Side-chain swaps in a minibinder against a Bacillota nucleotidyltransferase domain-containing protein

Target sequence: MNHLLHVDDKLPLLPALFARYPEIVAVFLFGSYGTEYQHPGSDIDLAVYFSRQVSLALEADLLGEICDILRTDRVDLVNLNKAPLPLQFKAVSQGRLIYEADYIATCDYIESLLKQYHDFAIDLAFFYRDYDLALKEAIRENGG

Starting binder, 74 residues: SKEEAKTRARRILYFMNKSGFIEKELYRQSMSAIRAGDYKTAYELSFQLKTEGVSEEVRELMQLYKKNLQIASQ

The predicted pose of the binder on its target:
């Protein structure tokens, strides 16, 4: 049976870890942990934005060190440089910034993400418009 | 060092599981061996990792895992 995670006393230890990785630009805590929606099955969701492409070995080390500090394996680590746009937007818009090494780079990333997501949302709106038009045509054909 | 290799092996194994690079039963057996300090068994199990269709980056990670297990087992 899963138990409700409590790591609030350990979360403040993470910035010192992140500072040891020069590739890390920003880290967001997102998802249900620490919210009204936290439940026994909730993991800790962390999203990392890197200044450059990093190896899987680096990601494995980082995840392992986070788990060691938090004393739990219930951690999901998202690499924002590789994540789909909707997940990136979720992490940034719903999350909170828990570590920042480079203010300008963080702001540039967020600005670029919002522009890309705006274009994605426009494309999705055109898809729904086309679906709605097709539905209306199907209704006319049946209704006569 | 041997202790560093043990830590690296455990972390890589955990990461491969979270990333879907290892079958669930093989993960369970491998982690059980590592937790018991039986790095020789974990090393032997590592040769059951499926390498077909994996990217070069994942293959390199698997090789690193095996290397650390070999060091840890000595």
């Amino acid at each position: 049976m899963n138990h409700l995670l409590h790591v609030d006393d350990k979360l403040p230890l993470l910035p010192a870890l992140f500072a040891r990785y020069p590739e890390i630009v920003a880290v967001f805590l997102f998802g249900s942990y620490g919210t009204e929606y936290q439940h026994p099955g909730s993991d800790i969701d962390l999203a990392v934005y890197f200044s450059r492409q990093v190896s899987l070995a680096l990601e494995a080390d980082l995840l392992g060190e986070i788990c060691d500090i938090l004393r739990t394996d219930r951690v999901d680590l998202v690499n924002l440089n590789k994540a789909p746009l909707p997940l990136q937007f979720k992490a940034v818009s719903q999350g909170r910034l828990i570590y920042e090494a480079d203010y300008i780079a963080t702001c540039d990333y967020i600005e670029s993400l919002l522009k890309q997501y705006h274009d994605f949302a426009i494309d999705l709106a055109f898809f729904y418009r086309d679906y709605d038009l097709a539905l209306k045509e199907a209704i006319r054909e049946n209704g006569g | 060092s041997k202790e560093e290799a043990k830590t690296r092996a455990r972390r890589i194994l955990y990461f491969m599981n979270k990333s879907g690079f290892i079958e669930k039963e093989l993960y369970r057996q491998s982690m059980s061996a590592i937790r018991a300090g039986d790095y020789k068994t974990a090393y032997e199990l590592s040769f059951q990792l499926k390498t077909e269709g994996v990217s070069e980056e994942v293959r390199e990670l698997m090789q690193l895992y095996k290397k650390n297990l070999q060091i840890a087992s000595q």

The site on this nucleotidyltransferase domain-containing protein centred on a helical stretch, where Leu56, Ala57, Ala60, Leu63, Gly64 and Cys67 offered nonpolar surface among the acidic Glu59, Asp61, Glu65 and Asp68. The target's Asp73 and Lys82 lay in nearby loops, and Val75 to Leu77 in a strand. All structures and binding effects here came from computation, and none was measured.

On the binder's first helix, Arg8 formed a salt bridge with target Asp61, Arg10 and Arg11 with Asp68, and Lys18 with Asp76, while Tyr14 and Phe15 lay against the target helix. Binder Arg35, on the second helix, paired with Asp73. Phe21 in a binder loop, along with Glu57 and Leu61 on the fourth helix, gathered around target Leu56.

Round 1 introduced Leu13Val/Glu57Asp, which was predicted to improve binding and became the running best. Position 13, on the first helix, had no lasting contact with the target as either residue. The shorter Asp57 stayed against target Leu56 but gave up the salt bridge to Lys82. These contacts did not explain the gain.

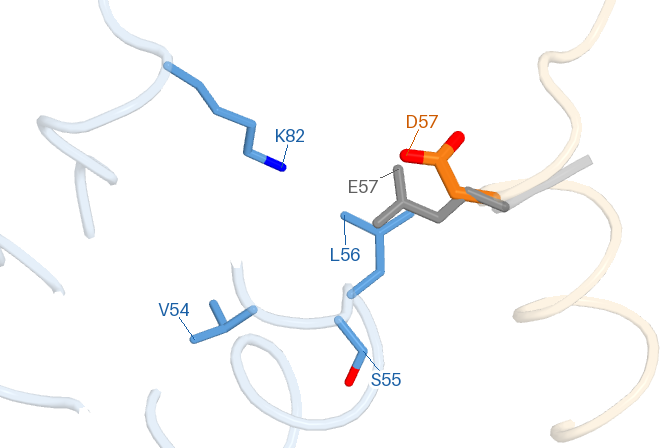
Glu57Asp, with the old side chain in gray, the new one in orange, and target Val54, Ser55, Leu56 and Lys82 in blue. Only one of the repeated predictions is pictured each time, with dashes for its possible hydrogen bonds; only those that persist from model to model count as bonds in the text.

In round 2, Arg8Lys/Leu64Glu left predicted binding essentially unchanged, and the running best stood. Lysine kept the positive charge and the salt bridge to target Asp61. Binder position 64, on the fourth helix, only grazed target Ala57 before and after, which may be why it tolerated a charge.

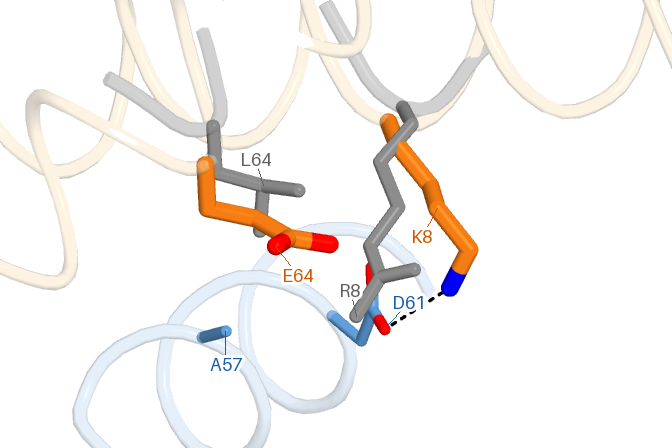
Arg8Lys and Leu64Glu near target Ala57 and Asp61.

Arg8Met/Leu61Tyr ranked far lower in round 3. Arg8 had paired with target Asp61, and Leu61 had rested on Leu56 and Ala57, but the variant could not be placed reliably on the target. Methionine cannot form a salt bridge, and tyrosine may have been too bulky for the leucine's place, so either swap could have been responsible.

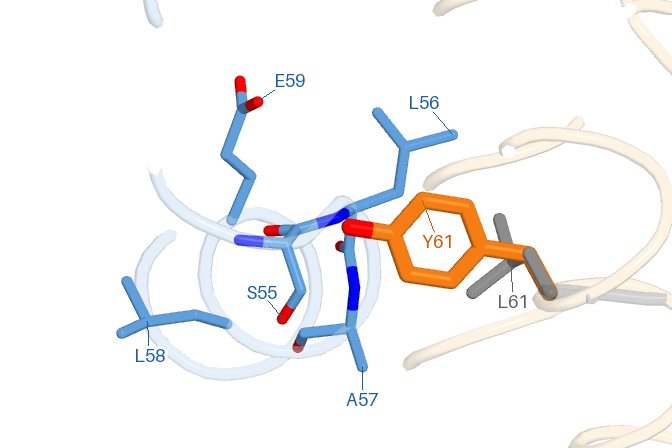
Leu61Tyr, overlaid on the earlier design's pose, beside target Ser55 to Glu59.

Round 4 tried Arg11Asn/Asp57Met, and predicted binding was sharply reduced. Arg11 had stretched across target Gly64 and Glu65 to pair with Asp68, whereas the short, neutral asparagine only brushed Ala60, Asp61 and Gly64. Met57 still lay against target Leu56. The lost reach at position 11 seemed the likelier cause, though removing the acid at 57 may also have mattered.

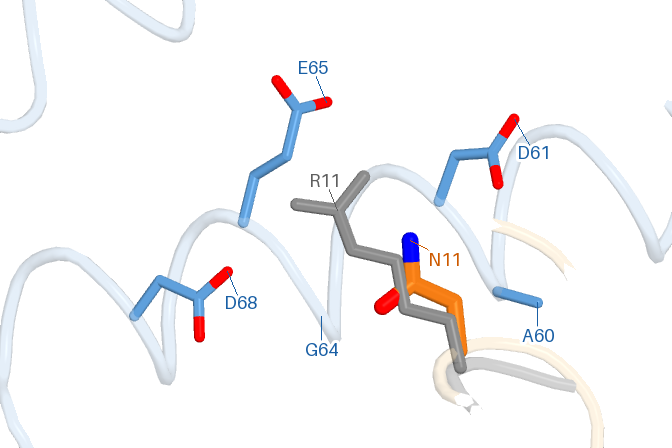
Arg11Asn with target Ala60, Asp61, Gly64, Glu65 and Asp68.

The round 5 variant, Phe15Met/Lys18Glu, was expected to be a much weaker binder. Phe15 had covered target Leu56, Glu59 and Ala60, while Lys18 had hydrogen-bonded to the Val75 backbone and paired with Asp76. No dependable arrangement emerged for the new complex. Plausibly, glutamate was repelled by Asp76 and the flexible methionine was a poor substitute for a broad ring.

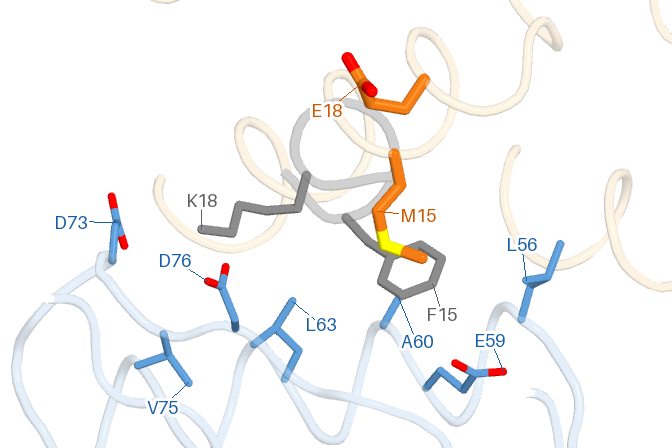
Phe15Met and Lys18Glu among target residues including Leu56, Ala60, Val75 and Asp76.

Lys18Phe/Val58Met, in round 6, was predicted to impair binding severely. Phenylalanine could offer neither the lysine's charge to target Asp76 nor its hydrogen bond to Val75. On the fourth helix, methionine put a longer chain where Val58 had met target Leu56. The variant's placement was uncertain, so these reasons rested on the old contacts alone.

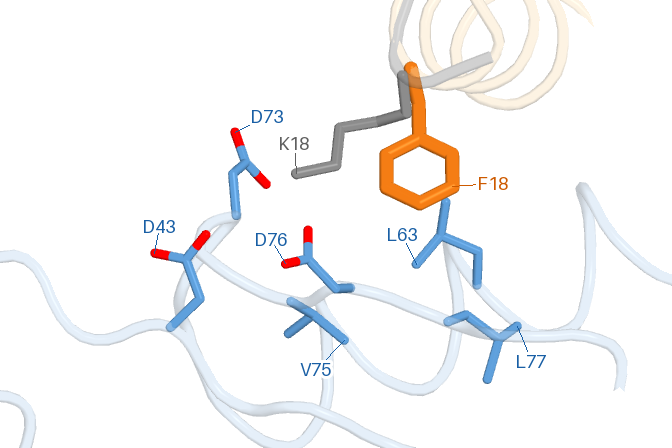
Lys18Phe with target Asp43, Leu63, Asp73 and Val75 to Leu77.

With Arg11Tyr/Ser19Lys in round 7, predicted binding improved, and both swaps joined the running best. Tyr11 traded the salt bridge to target Asp68 for a hydrogen bond, and extended the packing from Gly64 and Glu65 to Asp61 and Asp68. Glycine leaves an open patch on a helix, which probably suited a flat ring. Lys19, also on the first helix, lightly touched target Leu77, where serine had made no stable contact. The tyrosine looked the larger change, but neither swap was tested alone.

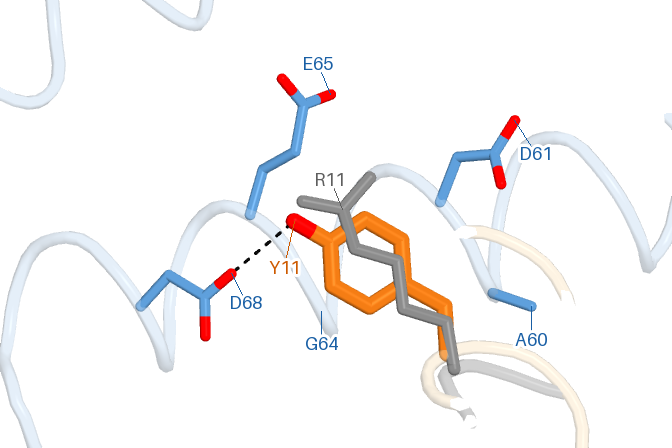
Arg11Tyr beside target Ala60, Asp61, Gly64, Glu65 and Asp68.

Round 8 brought Arg8Tyr/Val58Leu, which ranked lower. Tyr8 leaned on target Asp61 without the former salt bridge, and Leu58 met Leu56 as valine had. Elsewhere, binder Lys18 gained contact with Leu63, Asp57 with Ser55, and Lys19 hydrogen-bonded to the Leu77 backbone. The lost charge pair may have outweighed these additions.

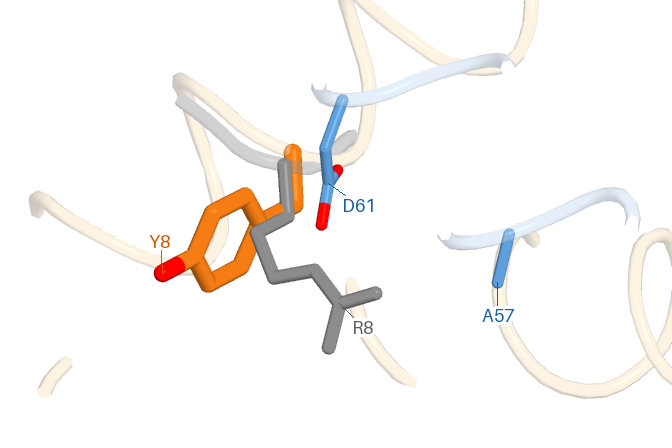
Arg8Tyr near target Ala57 and Asp61.

Predicted binding fell steeply with Arg8Ser/Tyr11Trp in round 9. Tryptophan reproduced the tyrosine's contacts, including the hydrogen bond to target Asp68, while the small Ser8 scarcely reached Asp61. That pointed to the missing salt bridge, although a cost from the larger ring could not be excluded.

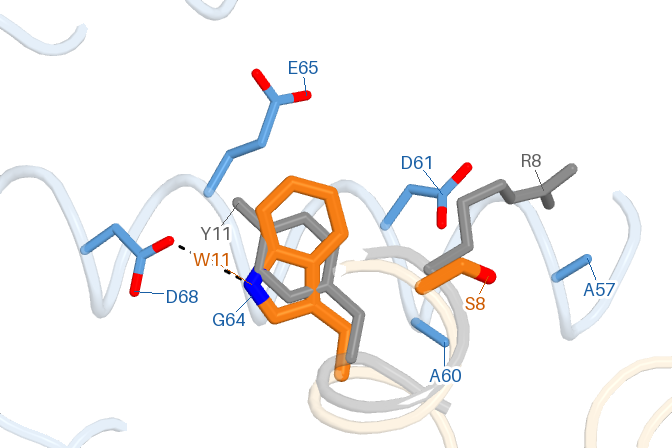
Tyr11Trp and Arg8Ser with target residues including Asp61, Gly64 and Asp68.

In round 10, Arg8Met/Phe21Ala was expected to give a far weaker binder. Methionine again removed the charge facing target Asp61, and the complex had no trustworthy geometry. Phe21 only skimmed target Leu56 in the running best, so any cost of trimming it may have come through the binder's own loop.

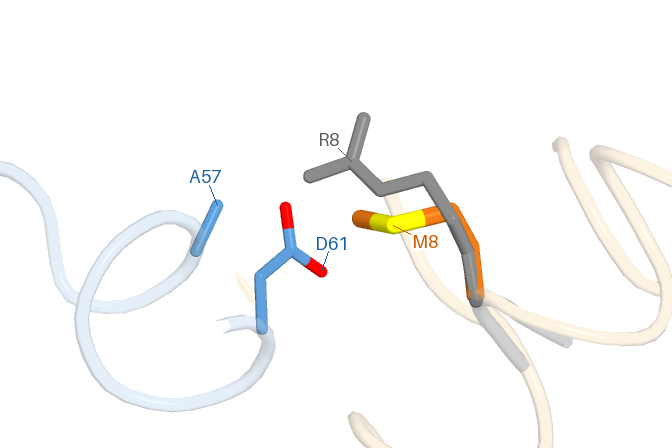
Arg8Met, overlaid on the earlier design's pose, near target Ala57 and Asp61.

Asp57Thr/Val58Ile ranked much lower in round 11. Both positions had sat against target Leu56, and both new side chains made only glancing contact with it. Binder Lys18 picked up packing with Leu63, and Lys19 a hydrogen bond to the Leu77 backbone, but these apparently did not make up for the looser fit of the fourth helix.

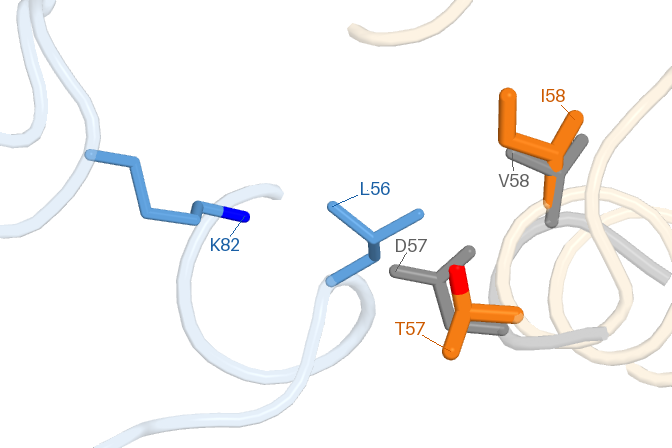
Asp57Thr and Val58Ile beside target Leu56 and Lys82.

Round 12 combined Arg8Tyr/Tyr14Arg and was predicted to impair binding greatly. Tyr14 had lain against target Leu63, Cys67 and Asp73 and hydrogen-bonded to the Asp73 backbone. The new contacts could not be read with confidence. Arginine may have suited that partly nonpolar patch poorly, and the salt bridge from position 8 was removed at the same time.

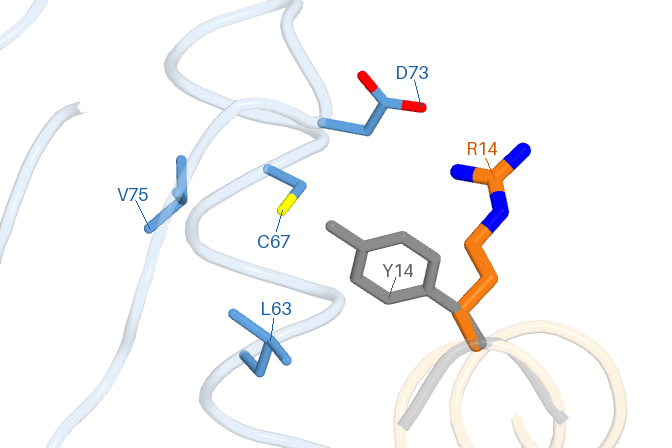
Tyr14Arg, set on the earlier design's pose, with target Leu63, Cys67, Asp73 and Val75.

For Tyr14Gly/Asp57Leu in round 13, predicted binding was heavily reduced, and the binder found no clear position. Glycine left no side chain to cover target Leu63 and Cys67, and it also tends to destabilize helices. Leucine removed the acid beside target Leu56. Both changes could have contributed.

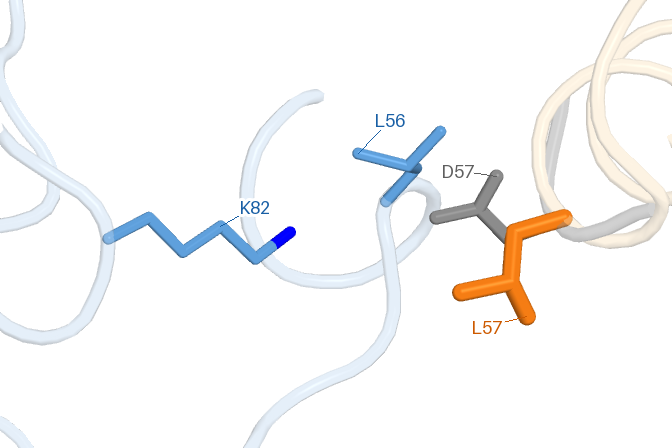
Asp57Leu, set on the earlier design's pose, near target Leu56 and Lys82.

Round 14's Asp57Val/Leu61Val ranked far below the running best. Both original residues had touched target Leu56, with Leu61 also reaching Ala57, and the variant gave no reliable complex to compare. Valine is shorter than leucine and branches close to the backbone, so the pair may have weakened both the packing and the fourth helix itself.

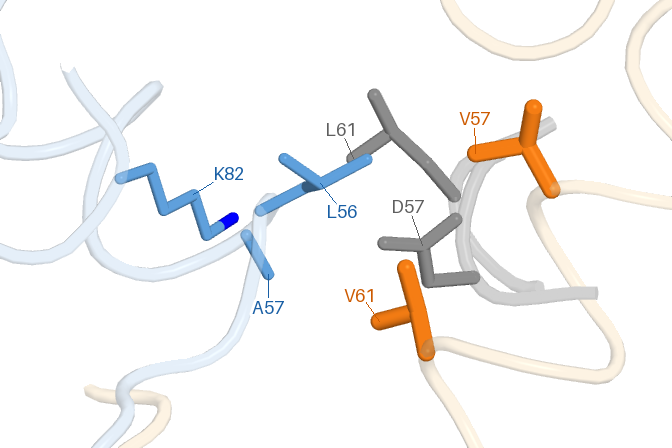
Leu61Val and Asp57Val, overlaid on the earlier design's pose, with target Leu56, Ala57 and Lys82.

Tyr11Arg/Phe15Arg, in round 15, was expected to bind much more weakly, and its placement was unresolved. Position 11 lost its ring over target Gly64, but arginine had been accommodated there in earlier designs. Suspicion therefore fell mainly on Arg15, which put a charge where phenylalanine had covered target Leu56 and Ala60.

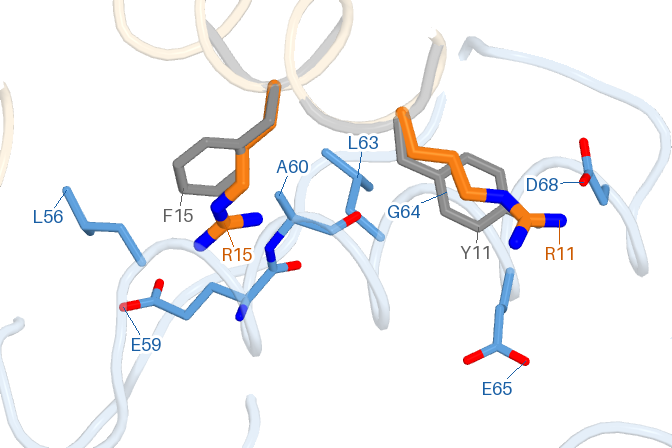
Tyr11Arg and Phe15Arg, set on the earlier design's pose, with target residues including Leu56, Ala60, Gly64 and Asp68.

In round 16, Tyr14Leu/Asp57Glu was predicted to improve binding and became the running best. Leu14 stayed against target Cys67 and Asp73 but gave up Leu63 and the hydrogen bond to the Asp73 backbone. Its binder neighbours filled in: Phe15 and Lys18 both reached Leu63, and Lys18 bonded to the Asp73 backbone while losing its salt bridge to Asp76. Glu57 kept its contact with target Leu56 and regained the salt bridge to Lys82. Since round 1 had ranked higher while losing that bridge, the repacking may have mattered more, though the swaps were not separated.

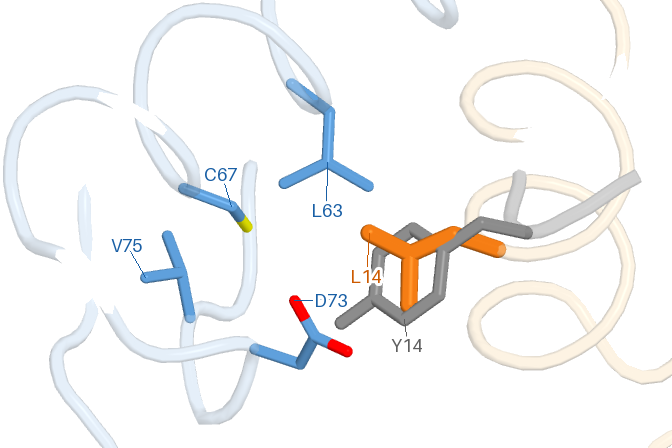
Tyr14Leu beside target Leu63, Cys67, Asp73 and Val75.

That design was the best overall and ranked far higher than the start, with a confidently predicted interface. It carried Arg11Tyr/Leu13Val/Tyr14Leu/Ser19Lys, with position 57 back at glutamate, and its Lys19 hydrogen-bonded to the backbone of target Leu77.

Final sequence: SKEEAKTRARYIVLFMNKKGFIEKELYRQSMSAIRAGDYKTAYELSFQLKTEGVSEEVRELMQLYKKNLQIASQ

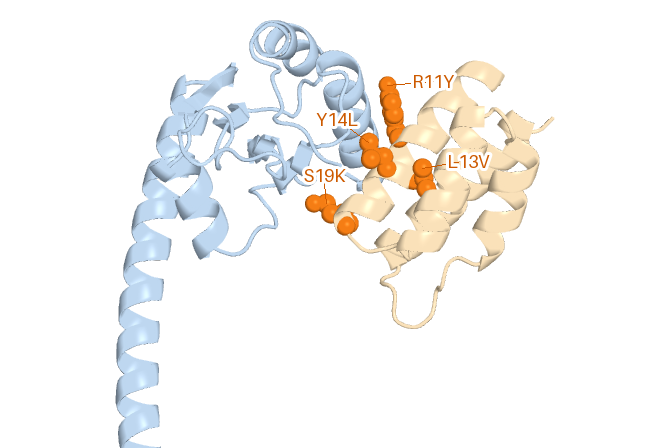
The whole final complex, with the target in pale blue, the binder in pale orange and the side chains that differ from the start as orange spheres.

Overall, the predictions favored a binder whose first helix covered the target's nonpolar patch and met the surrounding acids with positive charges. They preferred arginine or lysine at binder position 8, facing Asp61, and tyrosine at 11, lying over Gly64 and bonding to Asp68. Leucine at 14 and phenylalanine at 15 supplied the packing, and lysines at 18 and 19 reached the target backbone. Binder Arg10 and Arg35 kept their salt bridges but were never varied. On the fourth helix, the favored residues around target Leu56 were an acid at 57, valine at 58 and leucine at 61.

The changes to avoid, by these predictions, were a neutral residue at 8 or 57, a short side chain at 11, glycine or arginine at 14, and the replacements tried for Phe15, Lys18, Phe21, Val58 and Leu61. Every swap came with a partner, so each preference remained an inference, best supported where it recurred, as at positions 8 and 57.